Side-chain substitutions in a minibinder against a Bacteroides Arm DNA-binding domain

The site on this Arm DNA-binding domain-containing protein from Bacteroides posed a mixed chemical problem. Nonpolar side chains from its strands and helices lay beside charged residues and exposed backbone, so a binder had to cover a hydrophobic surface while accommodating polar edges. All structures and binding changes described here were predicted by computation, and none was confirmed by measurement.

Target sequence: MISSVQCNFANKKELIMNELKVTFYLKKNEERADGTMPILGRIRIGKSMVQFSTKVYTIPSLWDVKSGRAVGKSKPAAATNKELDRISLDIHSACKD

Starting binder, 80 residues: SEEEEEEESEEFIREQIRLIVKIAKILYKRFGMDVEEFFKRMAKSMSTEMVIKLIKEMKKNFPDYKEEFEKFLKEVEKRQ

Backbone model:
Amino acid sequence: MISSVQCNFANKKELIMNELKVTFYLKKNEERADGTMPILGRIRIGKSMVQFSTKVYTIPSLWDVKSGRAVGKSKPAAATNKELDRISLDIHSACKD
Amino acid sequence: SEEEEEEESEEFIREQIRLIVKIAKILYKRFGMDVEEFFKRMAKSMSTEMVIKLIKEMKKNFPDYKEEFEKFLKEVEKRQ
């Protein structure tokens, strides 16, 4: 459940990257025939914003925009959130050396 | 001293560039991220000196894009 992690450097000079934040949202108007929609990832690296396809899909009615996660206790919601958490941790692992 | 501060700043900048490229490699390997778009988005917020360093590091780490990054480098250096 890590939605953002700050990459900190000891240097006192201007930072290119002072924050690494990963969030998720649904890509509207790209619903598949089974009713699922693709989840996009958004990465903030300092002042820059980059989007990527997570290749994870969810039912829109399960999606909570504010949290950027699926909600409820269903197996599909839990599986979605587990994969999103793995993605976030993988990306933040770049800060861990 | 100024020499020591310049050395720390250069090392810090080098580490920042490597961190950015490490993230790009993760996104590329796992998600087929658009490497050129990633570079363009990152370069918008960087000085010319930083952009040159990013190009050189990305060229090393994305050999399939070598010619694209060489063209970017020539364009950036020409505008000096």
């Amino acid at each position: 459940m890590i939605s953002s992690v700050q990459c900190n450097f000891a240097n006192k000079k201007e930072l290119i990257m002072n924050e690494l934040k990963v969030t998720f949202y649904l890509k509207k108007n790209e619903e598949r025939a089974d009713g699922t929609m693709p989840i996009l990832g958004r990465i903030r690296i300092g002042k820059s914003m980059v989007q990527f396809s997570t290749k994870v899909y969810t039912i829109p009615s399960l999606w909570d925009v504010k949290s950027g996660r699926a909600v409820g206790k269903s197996k599909p919601a839990a599986a979605t959130n587990k994969e999103l958490d793995r993605i976030s941790l993988d990306i933040h692992s770049a800060c861990k050396d | 001293s100024e020499e020591e501060e310049e050395e720390e700043s250069e090392e810090f900048i080098r580490e920042q560039i490597r961190l950015i490229v490490k993230i790009a490699k993760i996104l590329y390997k796992r998600f087929g991220m658009d490497v050129e778009e990633f570079f363009k988005r990152m370069a918008k917020s960087m000085s010319t000196e930083m952009v040159i360093k990013l190009i050189k590091e990305m060229k090393k780490n994305f050999p399939d894009y070598k010619e694209e990054f060489e063209k970017f480098l020539k364009e950036v250096e020409k505008r000096q």

The binder's first helix initially lay against target Leu20, Ile43, Ile45, Phe52 and the helix bearing Ile91 and Ala94. Its second helix met the target strand around Ser48 and Val50. Each candidate was made from, and compared with, the best design so far, called the parent.

(1) I26V left predicted affinity about the same. Binder Ile26, in the first helix, had only grazed target Asp90, Ile91, Ser93 and Ala94, and the shorter valine brushed Ile91 and Ala94 in a shifted pose. So loose a contact apparently made one carbon dispensable. The starting design remained the parent.

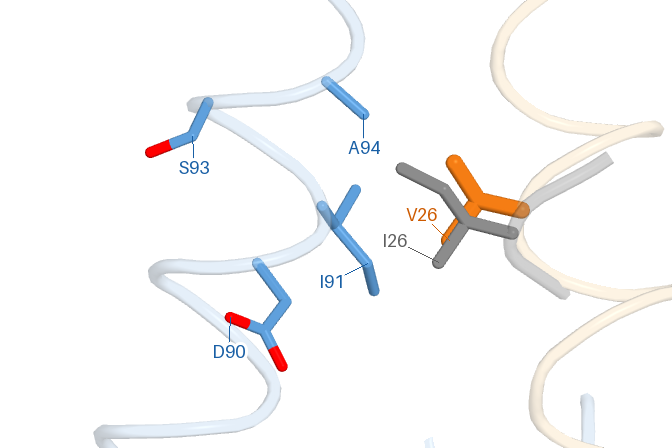
I26V near target Asp90, Ile91, Ser93 and Ala94, with the old side chain gray, the new one orange and target residues blue. Dashes in these pictures mark polar contacts in a single prediction; some don't hold up in repeat predictions, and the text doesn't count them.

(2) Q16D with R41H ranked level with the parent and was not kept. In the first helix, Gln16 had contacted target Ile16 and Met17 and hydrogen-bonded to the Met17 backbone; aspartate bonded to the Ile16 backbone instead. In the second helix, histidine rested on target Val50, whereas Arg41 had made a backbone hydrogen bond with target Ser48. These exchanges may have offset one another.

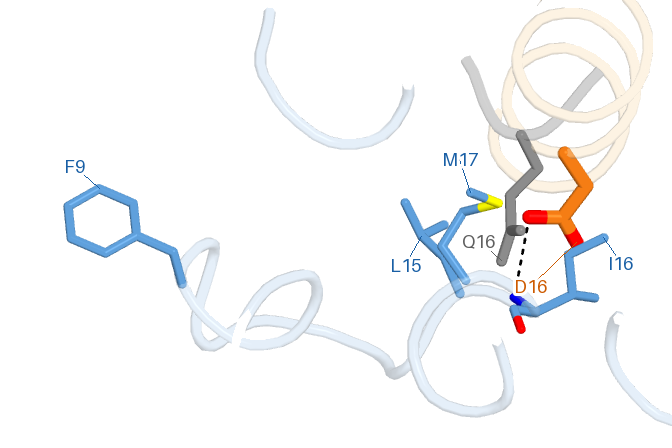
Q16D with target Phe9, Leu15, Ile16 and Met17.

(3) I23F with R30Y was strongly disfavored by the calculation. In the parent's first helix, Ile23 sat against target Leu20 and Ile45, while Arg30 formed salt bridges with target Glu83 and Asp90. The candidate could not be placed reliably on the target, so its contacts were unknown. Added bulk and lost charge pairing were both possible causes.

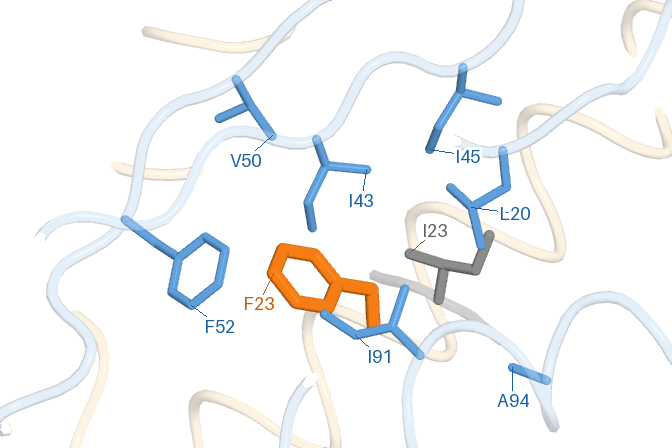
I23F with target Leu20, Ile43, Ile45, Phe52 and Ile91.

(4) L19F made no appreciable difference to predicted affinity. Leu19, in the first helix, had touched target Cys7, Met17, Ala94 and Cys95. Phenylalanine gave up Met17 but reached target Asn18, Leu20 and Ile45. There seemed to be room for a ring, although the wider contact brought no advantage and leucine stayed.

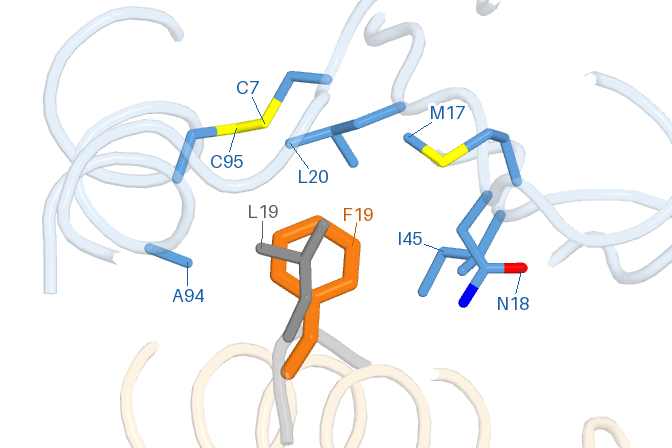
L19F with target Cys7, Met17, Asn18, Leu20, Ile45, Ala94 and Cys95.

(5) I23F alone ranked far lower than the parent. Again no dependable pose emerged, so this substitution was sufficient for a loss like that of candidate 3, and the effect of R30Y remained unknown. A rigid ring probably could not fit where isoleucine had nestled against target Leu20 and Ile45.

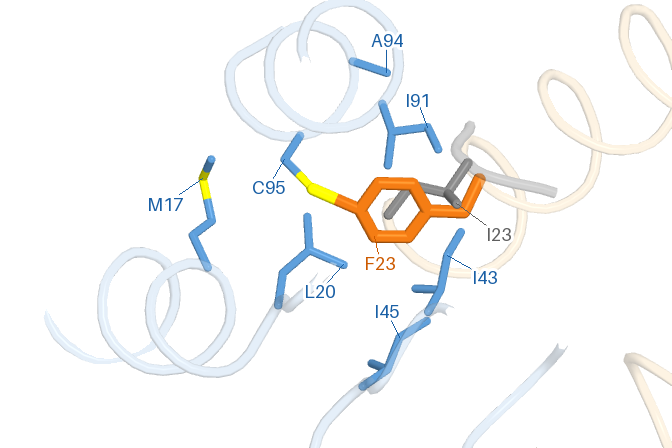
I23F with target Met17, Leu20, Ile43, Ile45 and Ile91.

(6) I23M was expected to reduce affinity. Methionine kept the isoleucine's contacts with target Leu20 and Ile45 and extended to target Ile43 and Cys95. Its flexibility may have allowed a pose that phenylalanine did not, but touching more residues was no benefit. The compact, branched isoleucine apparently fitted better and was retained.

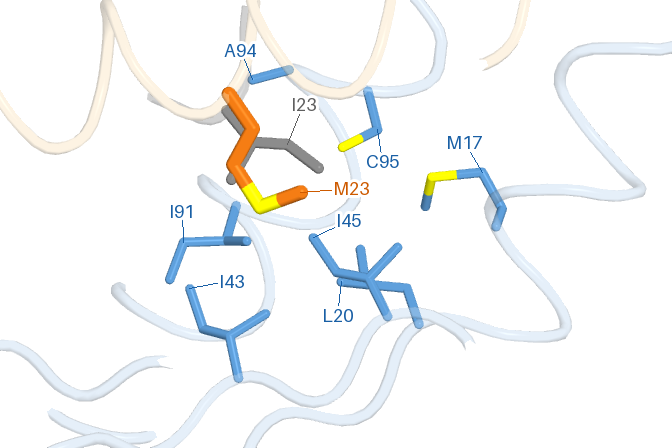
I23M with target Leu20, Ile43, Ile45 and Cys95.

(7) With M33E, predicted affinity increased. Met33, in the loop between the binder helices, had made no consistent contact. Glutamate lay against target Phe52 and hydrogen-bonded to the backbone of target Ser53, a plausible gain because a carboxylate can accept a bond from an exposed strand amide. The pose also shifted, bringing binder Ile20 onto target Ile45 and letting binder Lys22 bond to the target Cys95 backbone, so the benefit may not have been purely local. This candidate became the parent.

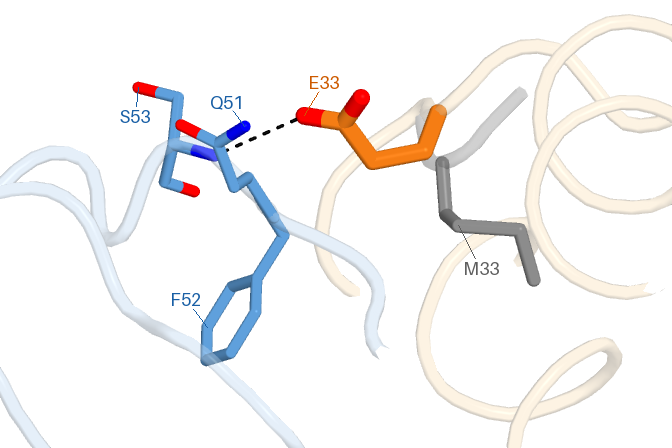
M33E with target Gln51, Phe52 and Ser53.

(8) E8L was neither favored nor disfavored by the calculation. Glu8, in the loop before the first helix, had hydrogen-bonded with target Asn8 and the Lys12 backbone. Leucine touched both residues without those bonds, suggesting that they contributed little or that packing compensated. The parent was unchanged.

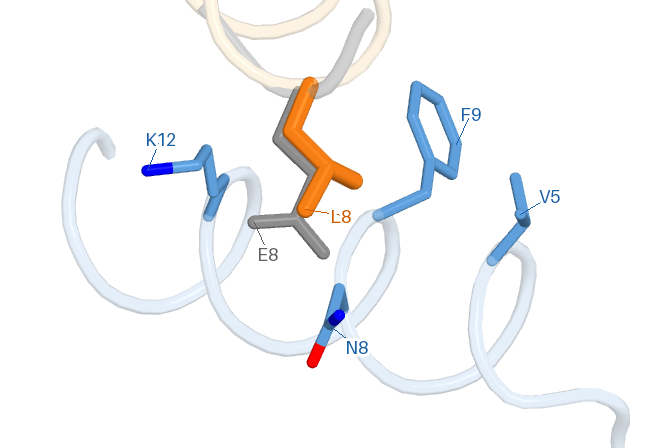
E8L with target Val5, Asn8, Phe9 and Lys12.

(9) F31I ranked about equal to the parent and was not adopted. At the end of the first helix, Phe31 had covered target Phe52, Thr54 and Ile87, of which isoleucine reached only Phe52. Binder Ile23 meanwhile gained contact with target Ile91. A smaller hydrophobic side chain seemed adequate, perhaps helped by such adjustments.

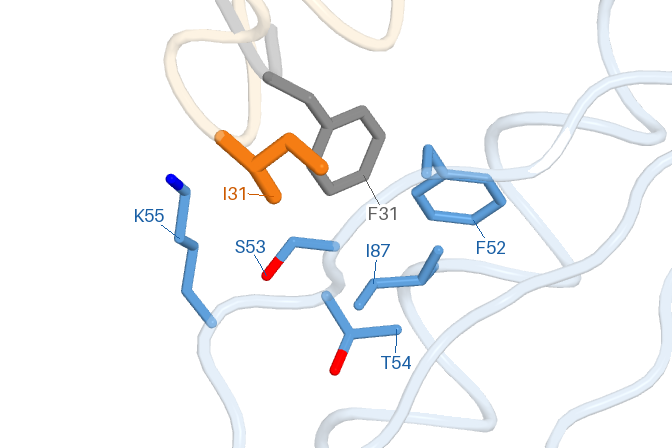
F31I with target Phe52, Thr54 and Ile87.

(10) K22R was expected to enhance affinity. Lys22, in the first helix, had hydrogen-bonded to the backbone of target Cys95 and Asp97. Arginine bonded to the target Ala94 backbone, lay against Ala94 and Asp97, and formed a salt bridge with Asp97. Its broad guanidinium group probably suited the end of this target helix, where backbone carbonyls and an acidic side chain lay together. K22R was carried forward alongside M33E.

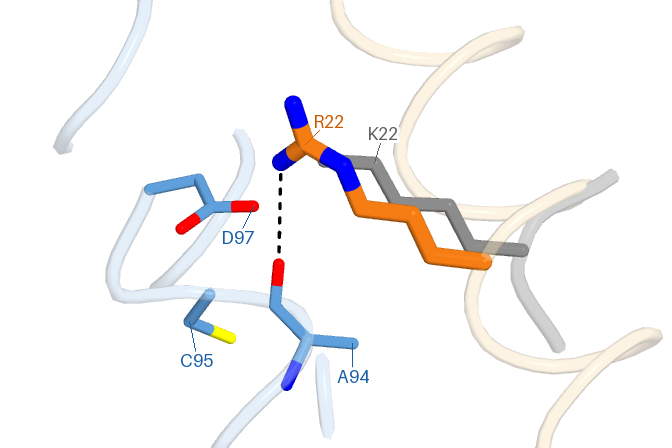
K22R with target Ala94, Cys95 and Asp97.

(11) L19Y lowered predicted affinity and was discarded. Like leucine, tyrosine contacted target Leu20, Ala94 and Cys95, but it exchanged target Ile16 for Met17. Binder Phe12 and Glu15 also lost Ile16, and binder Ile20 lost target Ile45. Phenylalanine had been tolerated, albeit in an earlier parent, so the hydroxyl may have been the difficulty in these largely nonpolar surroundings.

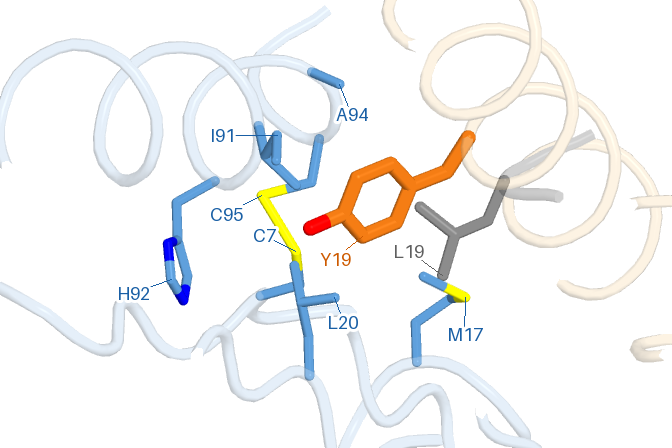
L19Y with target Met17, Leu20, Ala94 and Cys95.

(12) For R22K with I26T, predicted affinity decreased sharply. Lysine bonded to the target Asp97 backbone but lacked the arginine's salt bridge and Ala94 contacts. Threonine touched target Ala94, whereas Ile26 had rested on target Asp90 and Ile91. Undoing K22R probably explained some of the loss, and a polar group at position 26 may have added to it. Neither substitution was kept.

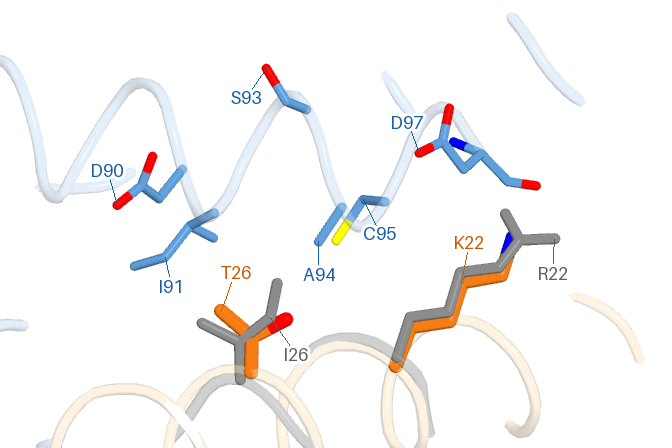
R22K and I26T with target Asp90, Ile91, Ala94 and Asp97.

(13) F31L left the ranking essentially unchanged, and the parent stood. Leucine kept the phenylalanine's contacts with target Phe52 and Thr54, lost Ile87, and added a backbone hydrogen bond with target Lys55. As with F31I, nonpolar contact with Phe52 persisted, suggesting that this position did not require an aromatic ring.

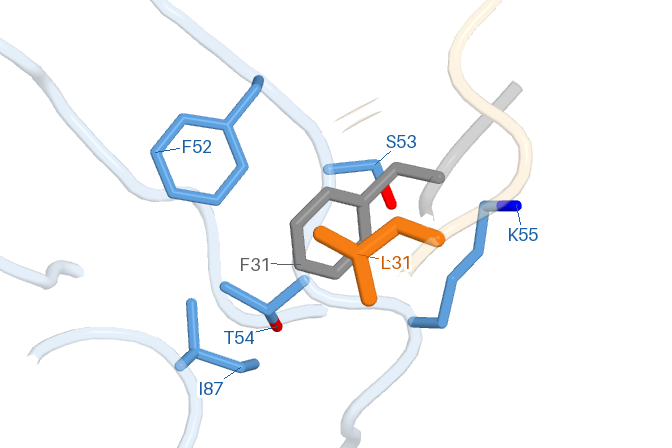
F31L with target Phe52, Thr54, Lys55 and Ile87.

(14) Q16K with R41A was favored by the calculation. In this parent, binder Gln16 only skimmed target Ile16, Glu19 and Ile45; lysine settled against Ile45, presumably through its hydrocarbon stem. Alanine preserved the contact that Arg41 now made with target Val50, so the long charged side chain seemed unnecessary there. Binder Ile23 also gained target Ile91. Neither substitution could be credited separately, and both entered the new parent.

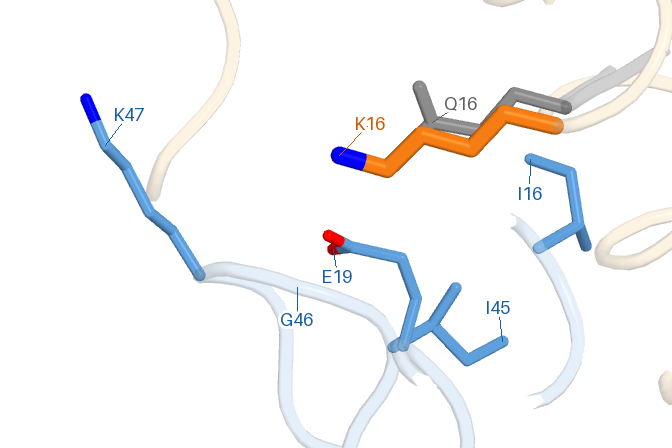
Q16K with target Ile16, Glu19, Ile45, Gly46 and Lys47.

(15) L27F was expected to reduce affinity substantially. Leu27, in the first helix, had packed against target Ile43 and Phe52, and phenylalanine kept both while adding Ile91. However, binder Ile23 lost target Leu20 and Ile45, and binder Glu33 lost its packing against Phe52. The larger ring probably disturbed the fit of its neighbors, and leucine was retained.

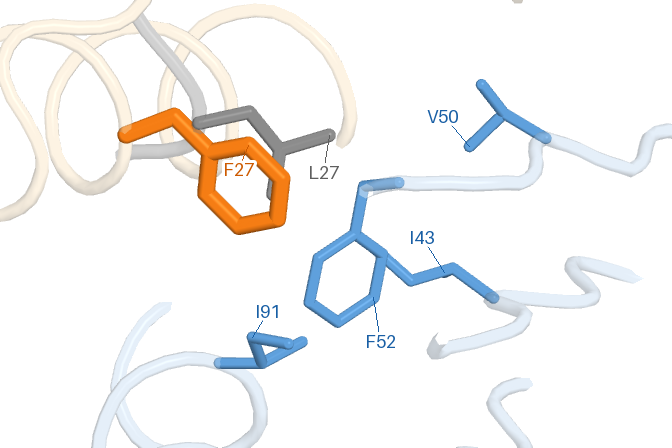
L27F with target Ile43, Val50, Phe52 and Ile91.

(16) E15K with I23A ranked lower than the parent and was dropped. In the first helix, Glu15 had touched target Ile16, while lysine found no regular partner. Ile23 had contacted target Leu20, Ile43, Ile45 and Ile91, whereas alanine scarcely reached Ile45 and Cys95. An underfilled hydrophobic center was the likelier cause, although the charge reversal could have contributed.

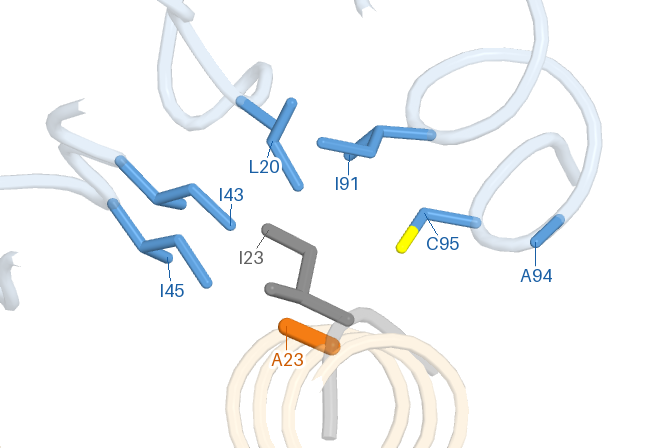
I23A with target Leu20, Ile43, Ile45, Ile91 and Cys95.

(17) Predicted affinity held steady with S9E and S45Q, which were not carried forward. Binder loop position 9 made no lasting target contact with either side chain. In the second helix, Ser45 had hydrogen-bonded to target Ser48 and the Lys47 backbone, while glutamine simply leaned on Lys47. Those bonds may have been worth little at an edge where water could replace them.

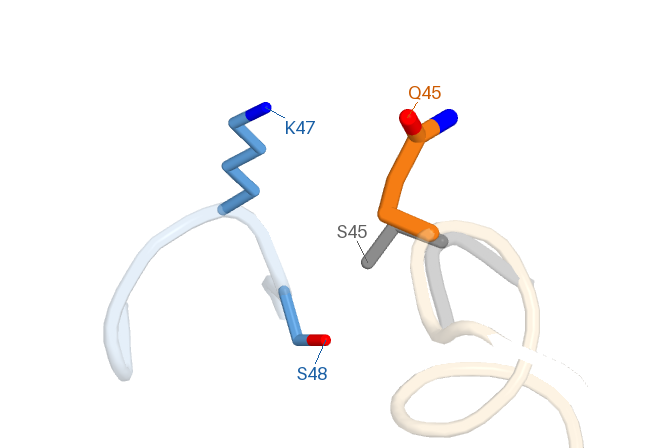
S45Q with target Lys47 and Ser48.

(18) M42Q was heavily disfavored by the calculation. Met42, in the second helix, had stretched across target Ser48, Met49 and Val50 and made a backbone hydrogen bond with Ser48. Glutamine kept only Val50, and binder Ile20, Ile23 and Leu27 lost contact with target Ile45, Leu20 and Ile43, respectively. A polar amide of similar length seemed unable to support the hydrophobic packing, so methionine stayed.

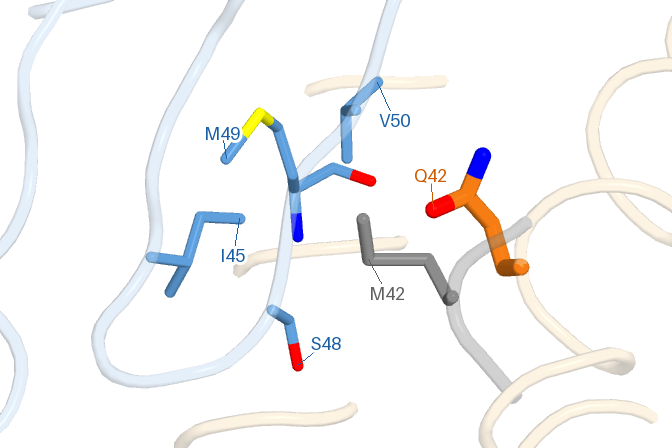
M42Q with target Ile45, Ser48, Met49 and Val50.

(19) E11F with I26S caused a large decrease in predicted affinity. Early in the first helix, phenylalanine kept the glutamate's contact with target Lys12 and added target Phe9. Serine hardly reached target Asp90, on which Ile26 had rested, and binder Leu19 lost target Ile16, Leu20 and Ala94. The result echoed candidate 12, which also made position 26 polar, but neither isolated that change. The parent was retained.

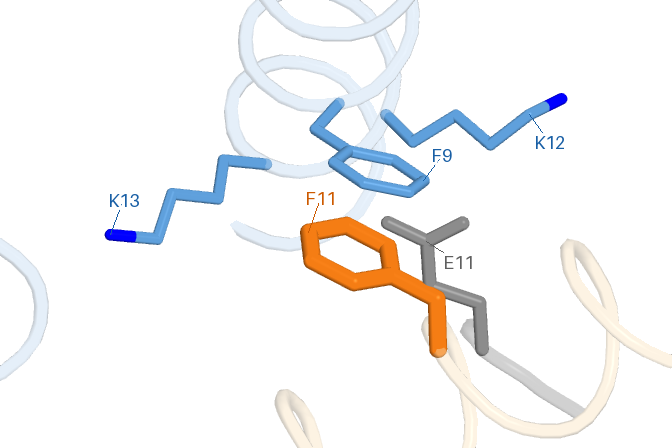
E11F with target Phe9, Lys12 and Lys13.

The best design overall was candidate 14, carrying Q16K, K22R, M33E and R41A. It ranked far higher than the starting design, and its interface was modelled with confidence.

Final binder: SEEEEEEESEEFIREKIRLIVRIAKILYKRFGEDVEEFFKAMAKSMSTEMVIKLIKEMKKNFPDYKEEFEKFLKEVEKRQ

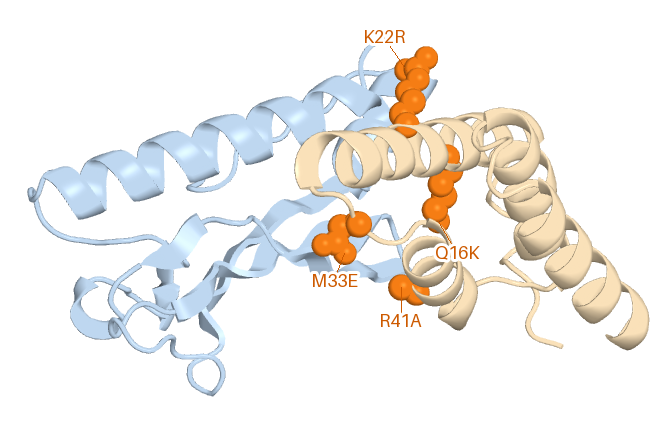
The final complex, with the target pale blue, the binder pale orange and side chains that differ from the start shown as orange spheres.

The predictions favored a closely fitted, mainly aliphatic center. Binder Ile23 against target Leu20, Ile43, Ile45 and Ile91, Leu27 against target Ile43 and Phe52, and Met42 along target Ser48 to Val50 were all sensitive to substitution. Position 19 accepted leucine or phenylalanine, and position 31 accepted phenylalanine, leucine or isoleucine. Position 26 tolerated valine in place of isoleucine, while polar residues there appeared only in much lower-ranked double substitutions.

At the edges, the calculation favored polar groups with suitable partners: glutamate at binder position 33 for the target Ser53 backbone, and arginine at 22 for the backbone of target Ala94, Lys96 and Asp97, its partners in the final model. Lysine at 16 and alanine at 41 were favored as a pair. Binder Arg30 kept its salt bridges with target Glu83 and Asp90, although its contribution was never tested alone, and the changes tried at binder positions 8, 9 and 45 mattered little. The predictions argued against phenylalanine at 23 or 27, methionine and probably alanine at 23, tyrosine at 19 and glutamine at 42, and they did not reward a side chain merely for touching more of the target.